Side-chain variants of a minibinder against methylglyoxal synthase

The target was bacterial methylglyoxal synthase.

Target sequence: MNVGIIAHNSKKPLIEDFCIAYKNILAKHQVYATGTTGRRIEEVTNLHVHKFLPGSMGGDKQFTEMIERGDIDMVIFFYNPAMIDQKEPDVYQISRCCDQYNIPIATNIATAESLILGLDHGDLDWRLNK

Starting minibinder sequence: GPNLTPEEKAQRQKDFEIETAANIEDEKLVAELIMKSQQKAAAHPEGSEGNEDHKRNAERFKKRLKEAKAERKRKAAEFAAQ

Structure prediction before any mutation:
Amino acid sequence: MNVGIIAHNSKKPLIEDFCIAYKNILAKHQVYATGTTGRRIEEVTNLHVHKFLPGSMGGDKQFTEMIERGDIDMVIFFYNPAMIDQKEPDVYQISRCCDQYNIPIATNIATAESLILGLDHGDLDWRLNK
Amino acid sequence: GPNLTPEEKAQRQKDFEIETAANIEDEKLVAELIMKSQQKAAAHPEGSEGNEDHKRNAERFKKRLKEAKAERKRKAAEFAAQ
Repeated sequence: MNVGIIAHNSKKPLIEDFCIAYKNILAKHQVYATGTTGRRIEEVTNLHVHKFLPGSMGGDKQFTEMIERGDIDMVIFFYNPAMIDQKEPDVYQISRCCDQYNIPIATNIATAESLILGLDHGDLDWRLNK
Repeated sequence: GPNLTPEEKAQRQKDFEIETAANIEDEKLVAELIMKSQQKAAAHPEGSEGNEDHKRNAERFKKRLKEAKAERKRKAAEFAAQ
């Protein structure tokens, strides 16, 4: 399964915490992330991460293009709810893209924990077309 | 400051309160990760690879929690000084 991970700058530490906690599940799958987030995940977990460009340099577009192709099976996107820095990826744009293609998305750690455990239990296996 | 309208000052206060509440909730979740890591460590024999790995995670999350609380207090002091 292909797991897409994206975070606003203020939430990158929480993404790292999540990835450390669930690295044994994530290791069974392919992780995709924007360049800065992907490097941080690799450093703290030793997971192999497929890294897009940094979000500010077109990484967000690469991410949404994979969602539109059906090449992403779930998304974890931790965002700053205050929306202080408008240069960061737009959670509504990503969420609408996921909704259009029926892609599960978690925008907080409580939902991400439920979703990653569901992934490990095979709850997303319906996405594997044969 | 002198360039902000009353509406802009109110929005900045609201944004600060939302971010602060979210950070407090994140700290609670990190505290839960500490407890989960300690429980996972206890499920493995003392000194085993699994035991030591989960103990390292618990210590990492404890350090992360202290840093998060300190950063939140620093931001609150900076906001109050504006």

All structures were modelled, and every effect on binding is a prediction rather than a measurement.

I'd call the first variant, p.Asp26Trp, a predicted loser for binding the target. Asp26, on the binder's first helix, had formed a salt bridge with target Lys11. With tryptophan there, the binder could not be placed reliably, so its new contacts were unknown. Trading a small acid for a bulky neutral ring probably cost the charge pairing. The starting design was retained.

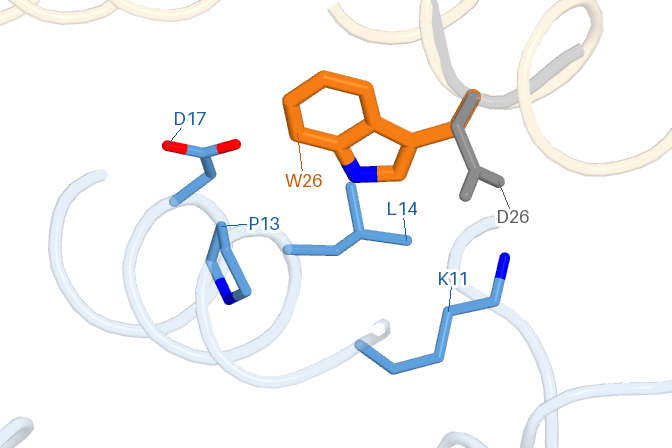
Binder p.Asp26Trp, laid onto the earlier design's pose near target Lys11, Pro13, Leu14 and Asp17, with the old side chain gray, the new one orange and target residues blue. Each close-up shows one of several predicted models, with close polar atoms joined by dashes; some don't hold up in repeat predictions, and the text doesn't count them.

With p.Arg64Leu in place, predicted binding fell relative to the start. Arg64, on the binder's second helix, had rested against target Pro13 and Asp17 and formed a salt bridge with the latter. Leucine could offer nonpolar surface but no charge to meet that acid, and the modelled complex was uncertain.

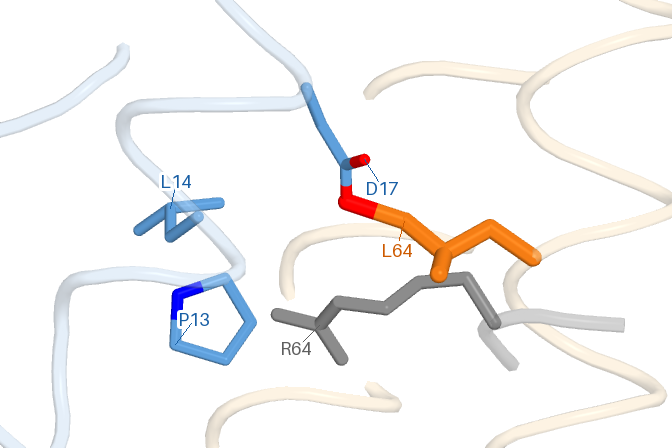
Binder p.Arg64Leu beside target Pro13, Leu14 and Asp17.

The next variant tried p.Arg64Lys; binding to the target dropped, per the model. Lysine kept the positive charge, yet no dependable binding arrangement emerged. This suggested that arginine's longer reach or broad, hydrogen-bonding guanidinium group also mattered near target Asp17.

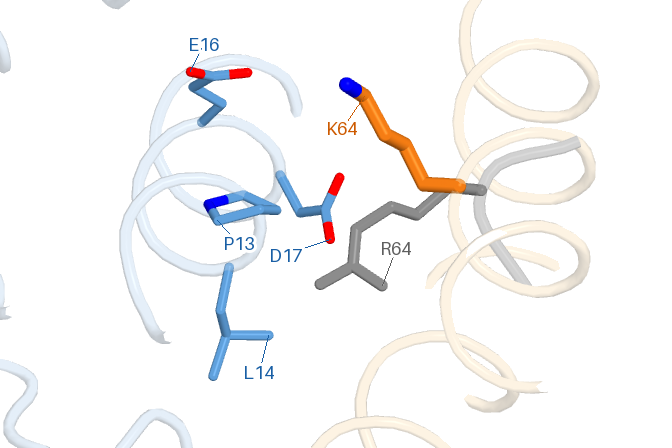
Binder p.Arg64Lys, laid onto the earlier design's pose, with target Pro13, Leu14, Glu16 and Asp17.

With p.Lys36His in place, the binder was predicted to underperform the starting design. Lys36, on the binder's first helix, had made a salt bridge with target Glu113. Histidine is shorter and mostly uncharged at neutral pH, so it probably could not sustain that pairing, although the variant's placement was too doubtful to show this.

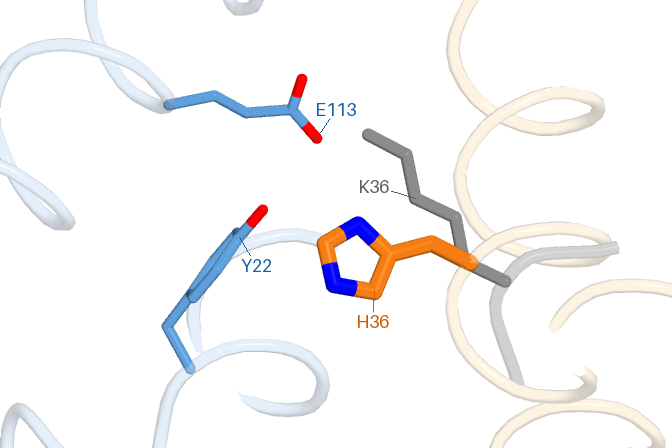
Binder p.Lys36His beside target Tyr22 and Glu113.

I'd call p.Arg64Met a loser for predicted binding. Methionine is long and flexible, but it could not reproduce the binder arginine's salt bridge to target Asp17, a plausible reason for the decline. The model gave no trustworthy geometry, and the start remained the best design so far.

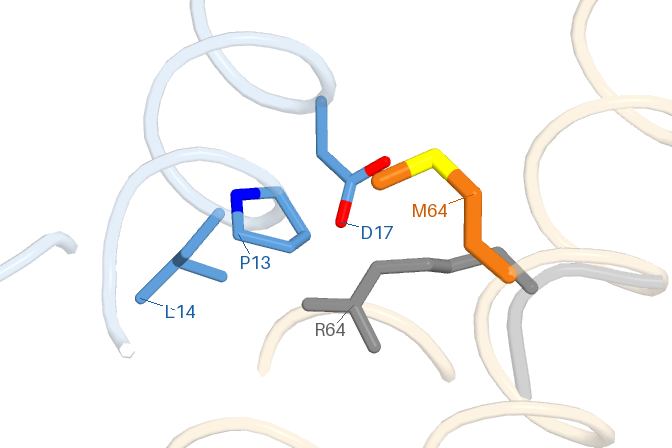
Binder p.Arg64Met, laid onto the earlier design's pose, with target Pro13, Leu14 and Asp17.

With p.Lys40Phe in place, predicted binding rose sharply. Position 40, on the binder's first helix, only grazed target Ala21, whether it held lysine or phenylalanine. An aromatic ring may have suited that nonpolar spot better than a charged amine, but the contacts did not explain so large a gain. The substitution was carried forward.

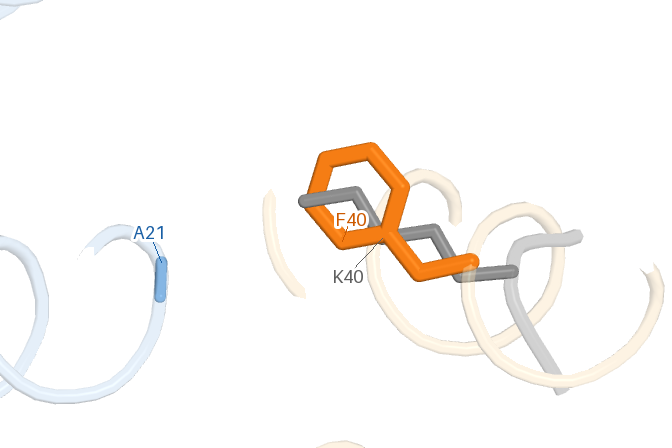
Binder p.Lys40Phe beside target Ala21.

On that background came p.Arg64Ile; binding to the target dropped steeply, per the model. Where the binder's arginine had met target Pro13 and paired with Asp17, isoleucine offered a short, branched hydrocarbon, and the binder's position became uncertain. Lost charge and reach were again the likely causes, and arginine stayed.

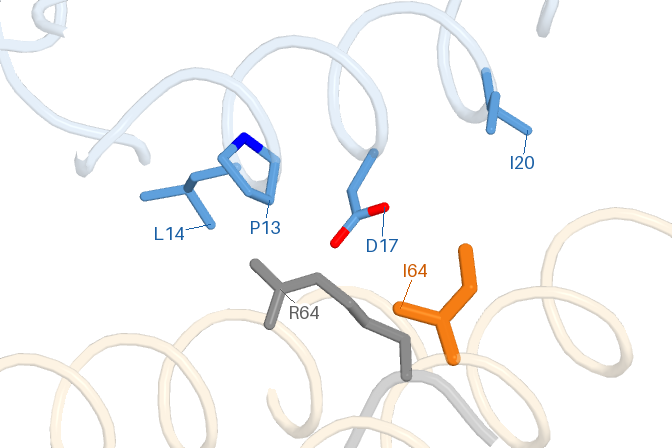
Binder p.Arg64Ile beside target Pro13, Leu14, Asp17 and Ile20.

With p.Arg60Leu in place, the binder was predicted to fall far short of the best design so far. Arg60, on the binder's second helix, had lain against target Ile20 and Val44. Those nonpolar partners might seem to invite leucine, but the variant had no well-defined placement. Arginine's length may have been needed to reach them, and it was retained.

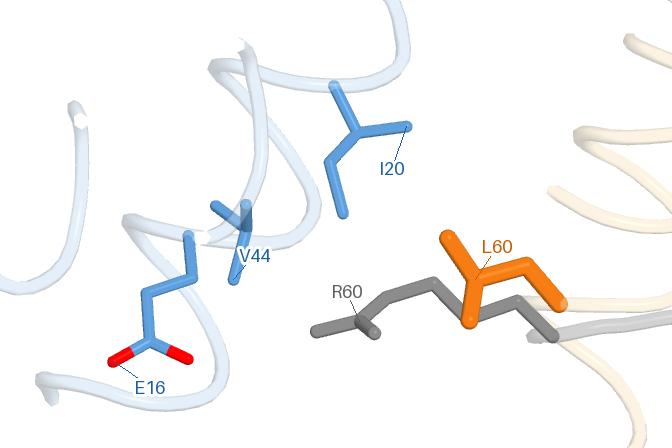
Binder p.Arg60Leu beside target Glu16, Ile20 and Val44.

I'd call p.Leu29Ile a predicted winner for binding the target. This residue on the binder's first helix sat against target Ile109 both before and after. The new contacts appeared earlier in the chain, where binder Asp15 met target Ile84 and binder Glu19 formed a hydrogen bond to target Asn80. Moving the side chain's branch closer to the backbone may have adjusted how the helix was seated. Ile29 joined Phe40 in the best design so far.

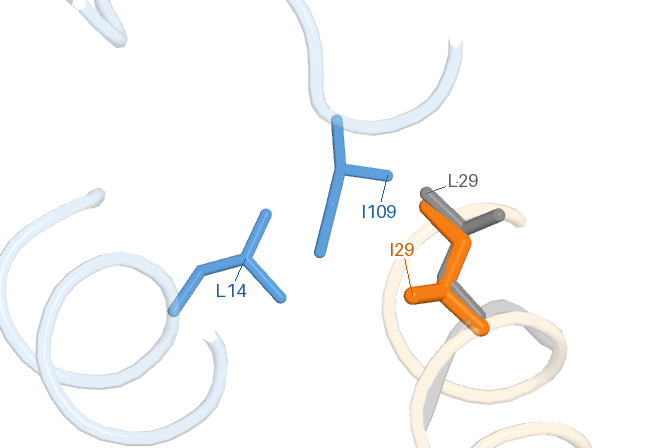
Binder p.Leu29Ile beside target Leu14 and Ile109.

With p.Glu19Ala in place, predicted binding stayed about level. This first-helix position lost its hydrogen bond to target Asn80, and alanine found no lasting partner. Binder Asp15 also left target Ile84, and binder Ile18 and Ala22 left target Pro81. Meanwhile, binder Lys36 and Phe40 settled against target Glu113 and Tyr22, respectively, and binder Asn57 gained a hydrogen bond to the backbone of target Ile20. The gains may have offset the losses. The substitution was not kept.

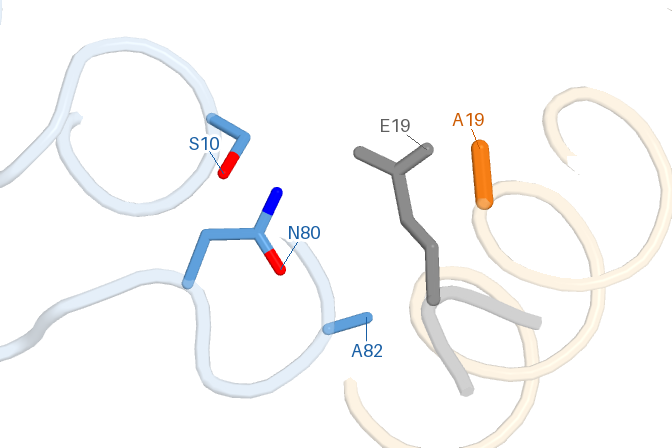
Binder p.Glu19Ala beside target Ser10, Asn80 and Ala82.

The next variant tried p.Phe61Leu; binding to the target rose, per the model. On the binder's second helix, leucine touched the same target residues as phenylalanine had, Asp17, Ile20 and Ala21, but the binder shifted. Binder Val30 now met target Asp17, and binder Leu33 reached target Ala21 and Ile109. Contacts from binder Asp15, Ile18 and Glu19 to target Ile84, Pro81 and Asn80, respectively, were lost. The smaller side chain probably allowed a better fit against the target's helices, which outweighed those losses. Leu61 was carried forward.

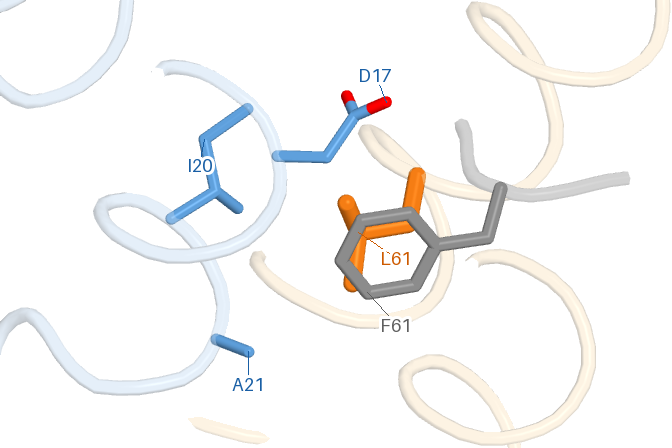
Binder p.Phe61Leu beside target Asp17, Ile20 and Ala21.

With p.Glu19Gln in place, the binder appeared in the model to roughly match the best design so far. After the shift, binder Glu19 had no consistent partner, and glutamine only brushed target Ser10, Asn80 and Met83. Elsewhere, binder Asp53 lost a hydrogen bond to target Asn24. As with alanine, the result suggested that position 19 contributed little. Glutamate stayed.

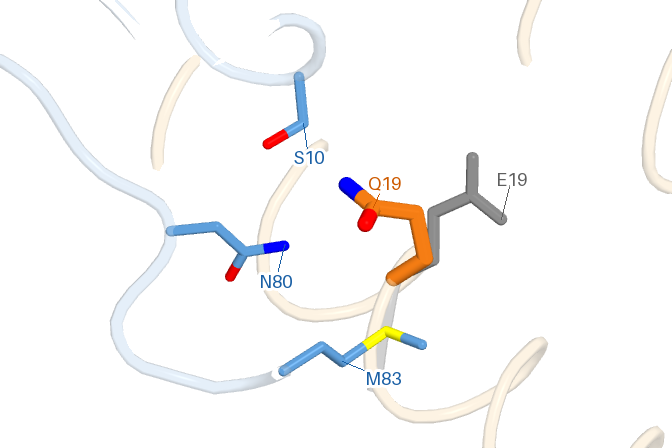
Binder p.Glu19Gln beside target Ser10, Asn80 and Met83.

I'd call p.Leu33Val a heavy loser for predicted binding. From the binder's first helix, Leu33 had spanned target Asp17, Ala21 and Ile109, whereas valine reached only Ile109. Binder Ile29 also lost touch with target Leu14, binder His54 with target Asn24, and binder Asn57 lost its hydrogen bond to target Lys23, although binder Asp53 gained packing against target Asn24. Valine was probably too short to fill this central space, with effects that spread to both binder helices. Leucine was retained.

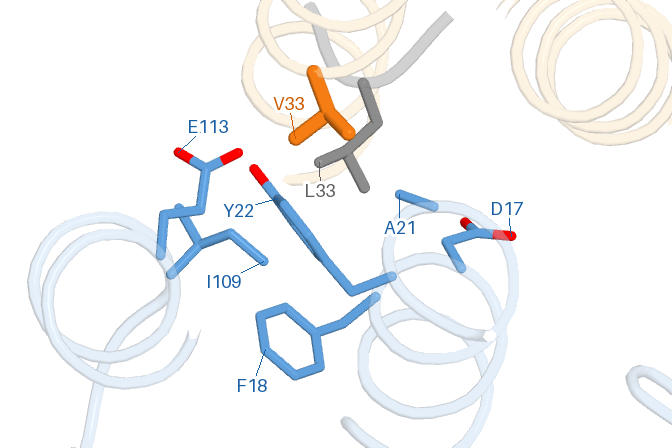
Binder p.Leu33Val beside target Asp17, Phe18, Ala21, Tyr22, Ile109 and Glu113.

With p.Arg64Phe in place, predicted binding fell. In the best design so far, binder Arg64 formed salt bridges with target Glu16 and Asp17, donated a hydrogen bond to the backbone of target Pro13 and lay along target Ile20. Phenylalanine kept the Ile20 contact and reached target Val44, but gave up all the polar interactions. Its nonpolar surface apparently could not compensate, and the variant was set aside.

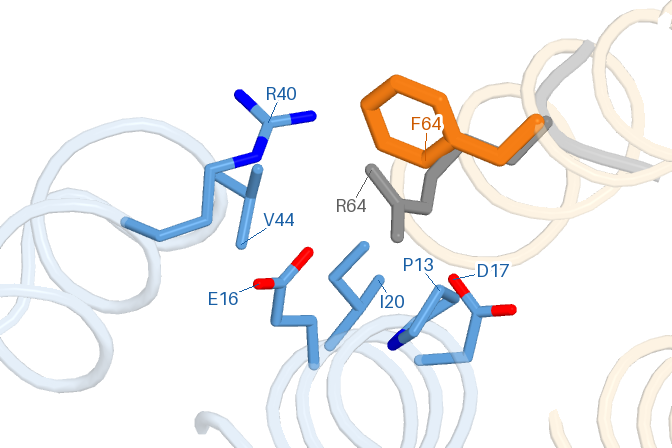
Binder p.Arg64Phe beside target Pro13, Glu16, Asp17, Ile20, Arg40 and Val44.

The substitution p.Arg64Lys was tried again on the current background; binding to the target dropped, per the model. Lysine preserved the salt bridges to target Glu16 and Asp17 and the contact with Ile20, but lacked the hydrogen bond to the Pro13 backbone. This supported the inference that charge alone was insufficient, since a guanidinium group can engage acids and a backbone carbonyl together more readily than an amine can. Arginine stayed.

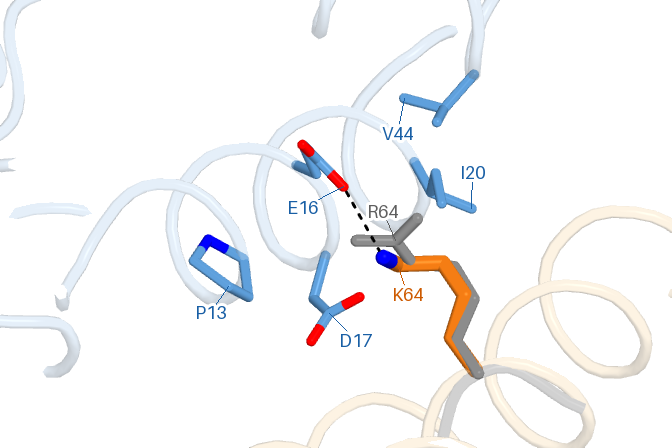
Binder p.Arg64Lys beside target Pro13, Glu16, Asp17, Ile20 and Val44.

With p.Lys36Arg in place, the binder was predicted to perform about as well as the best design so far. Like lysine, arginine lay against target Glu113 and formed a salt bridge with it. Taken with the earlier histidine result, this suggested that binder position 36 needed a long, positive side chain and could use either one. Lysine was retained.

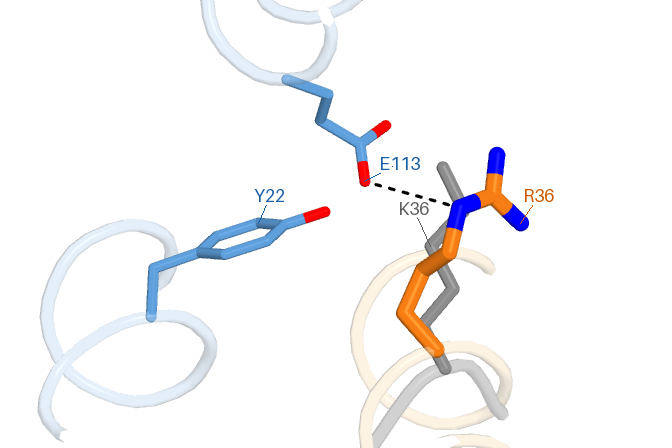
Binder p.Lys36Arg beside target Tyr22 and Glu113.

The best design overall was p.Leu29Ile + p.Lys40Phe + p.Phe61Leu. It ranked far above the start in predicted binding, and its interface was modelled with confidence.

Final sequence: GPNLTPEEKAQRQKDFEIETAANIEDEKIVAELIMKSQQFAAAHPEGSEGNEDHKRNAERLKKRLKEAKAERKRKAAEFAAQ

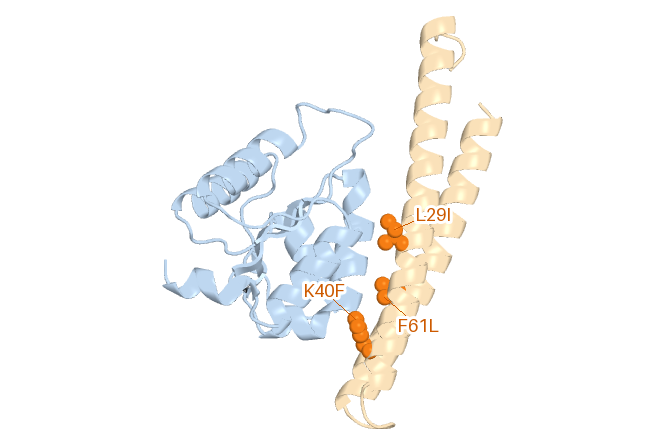
The whole final complex, with the target pale blue, the binder pale orange and the substituted binder side chains Ile29, Phe40 and Leu61 as orange spheres.

The predictions favored a binder that laid a well-fitted nonpolar center against the target's helices. Binder Ile29 covered target Leu14 and Ile109, binder Leu33 spanned target Asp17, Ala21 and Ile109, and binder Leu61 met target Asp17, Ile20 and Ala21. Shape seemed to matter at each site: isoleucine was preferred to leucine at 29, leucine strongly to valine at 33, and leucine to phenylalanine at 61. At binder position 40, phenylalanine was much preferred to lysine and ended up against target Tyr22, although that contact was not evident when the gain first appeared.

Around that center, the predictions favored complementary charges and long reach: an acid at binder position 26 for target Lys11, lysine or arginine at 36 for target Glu113, arginine at 60 for target Ile20 and the Val44 backbone, and arginine specifically at 64 for target Glu16, Asp17 and the Pro13 backbone. Binder Val30, Asp53, His54 and Asn57 also made contacts but were never varied, while changes at binder position 19 made little difference. The substitutions to avoid, by these predictions, were shortening binder Leu33, replacing binder Asp26, Lys36, Arg60 or Arg64 with uncharged side chains like those tried, and treating lysine as a stand-in for arginine at position 64.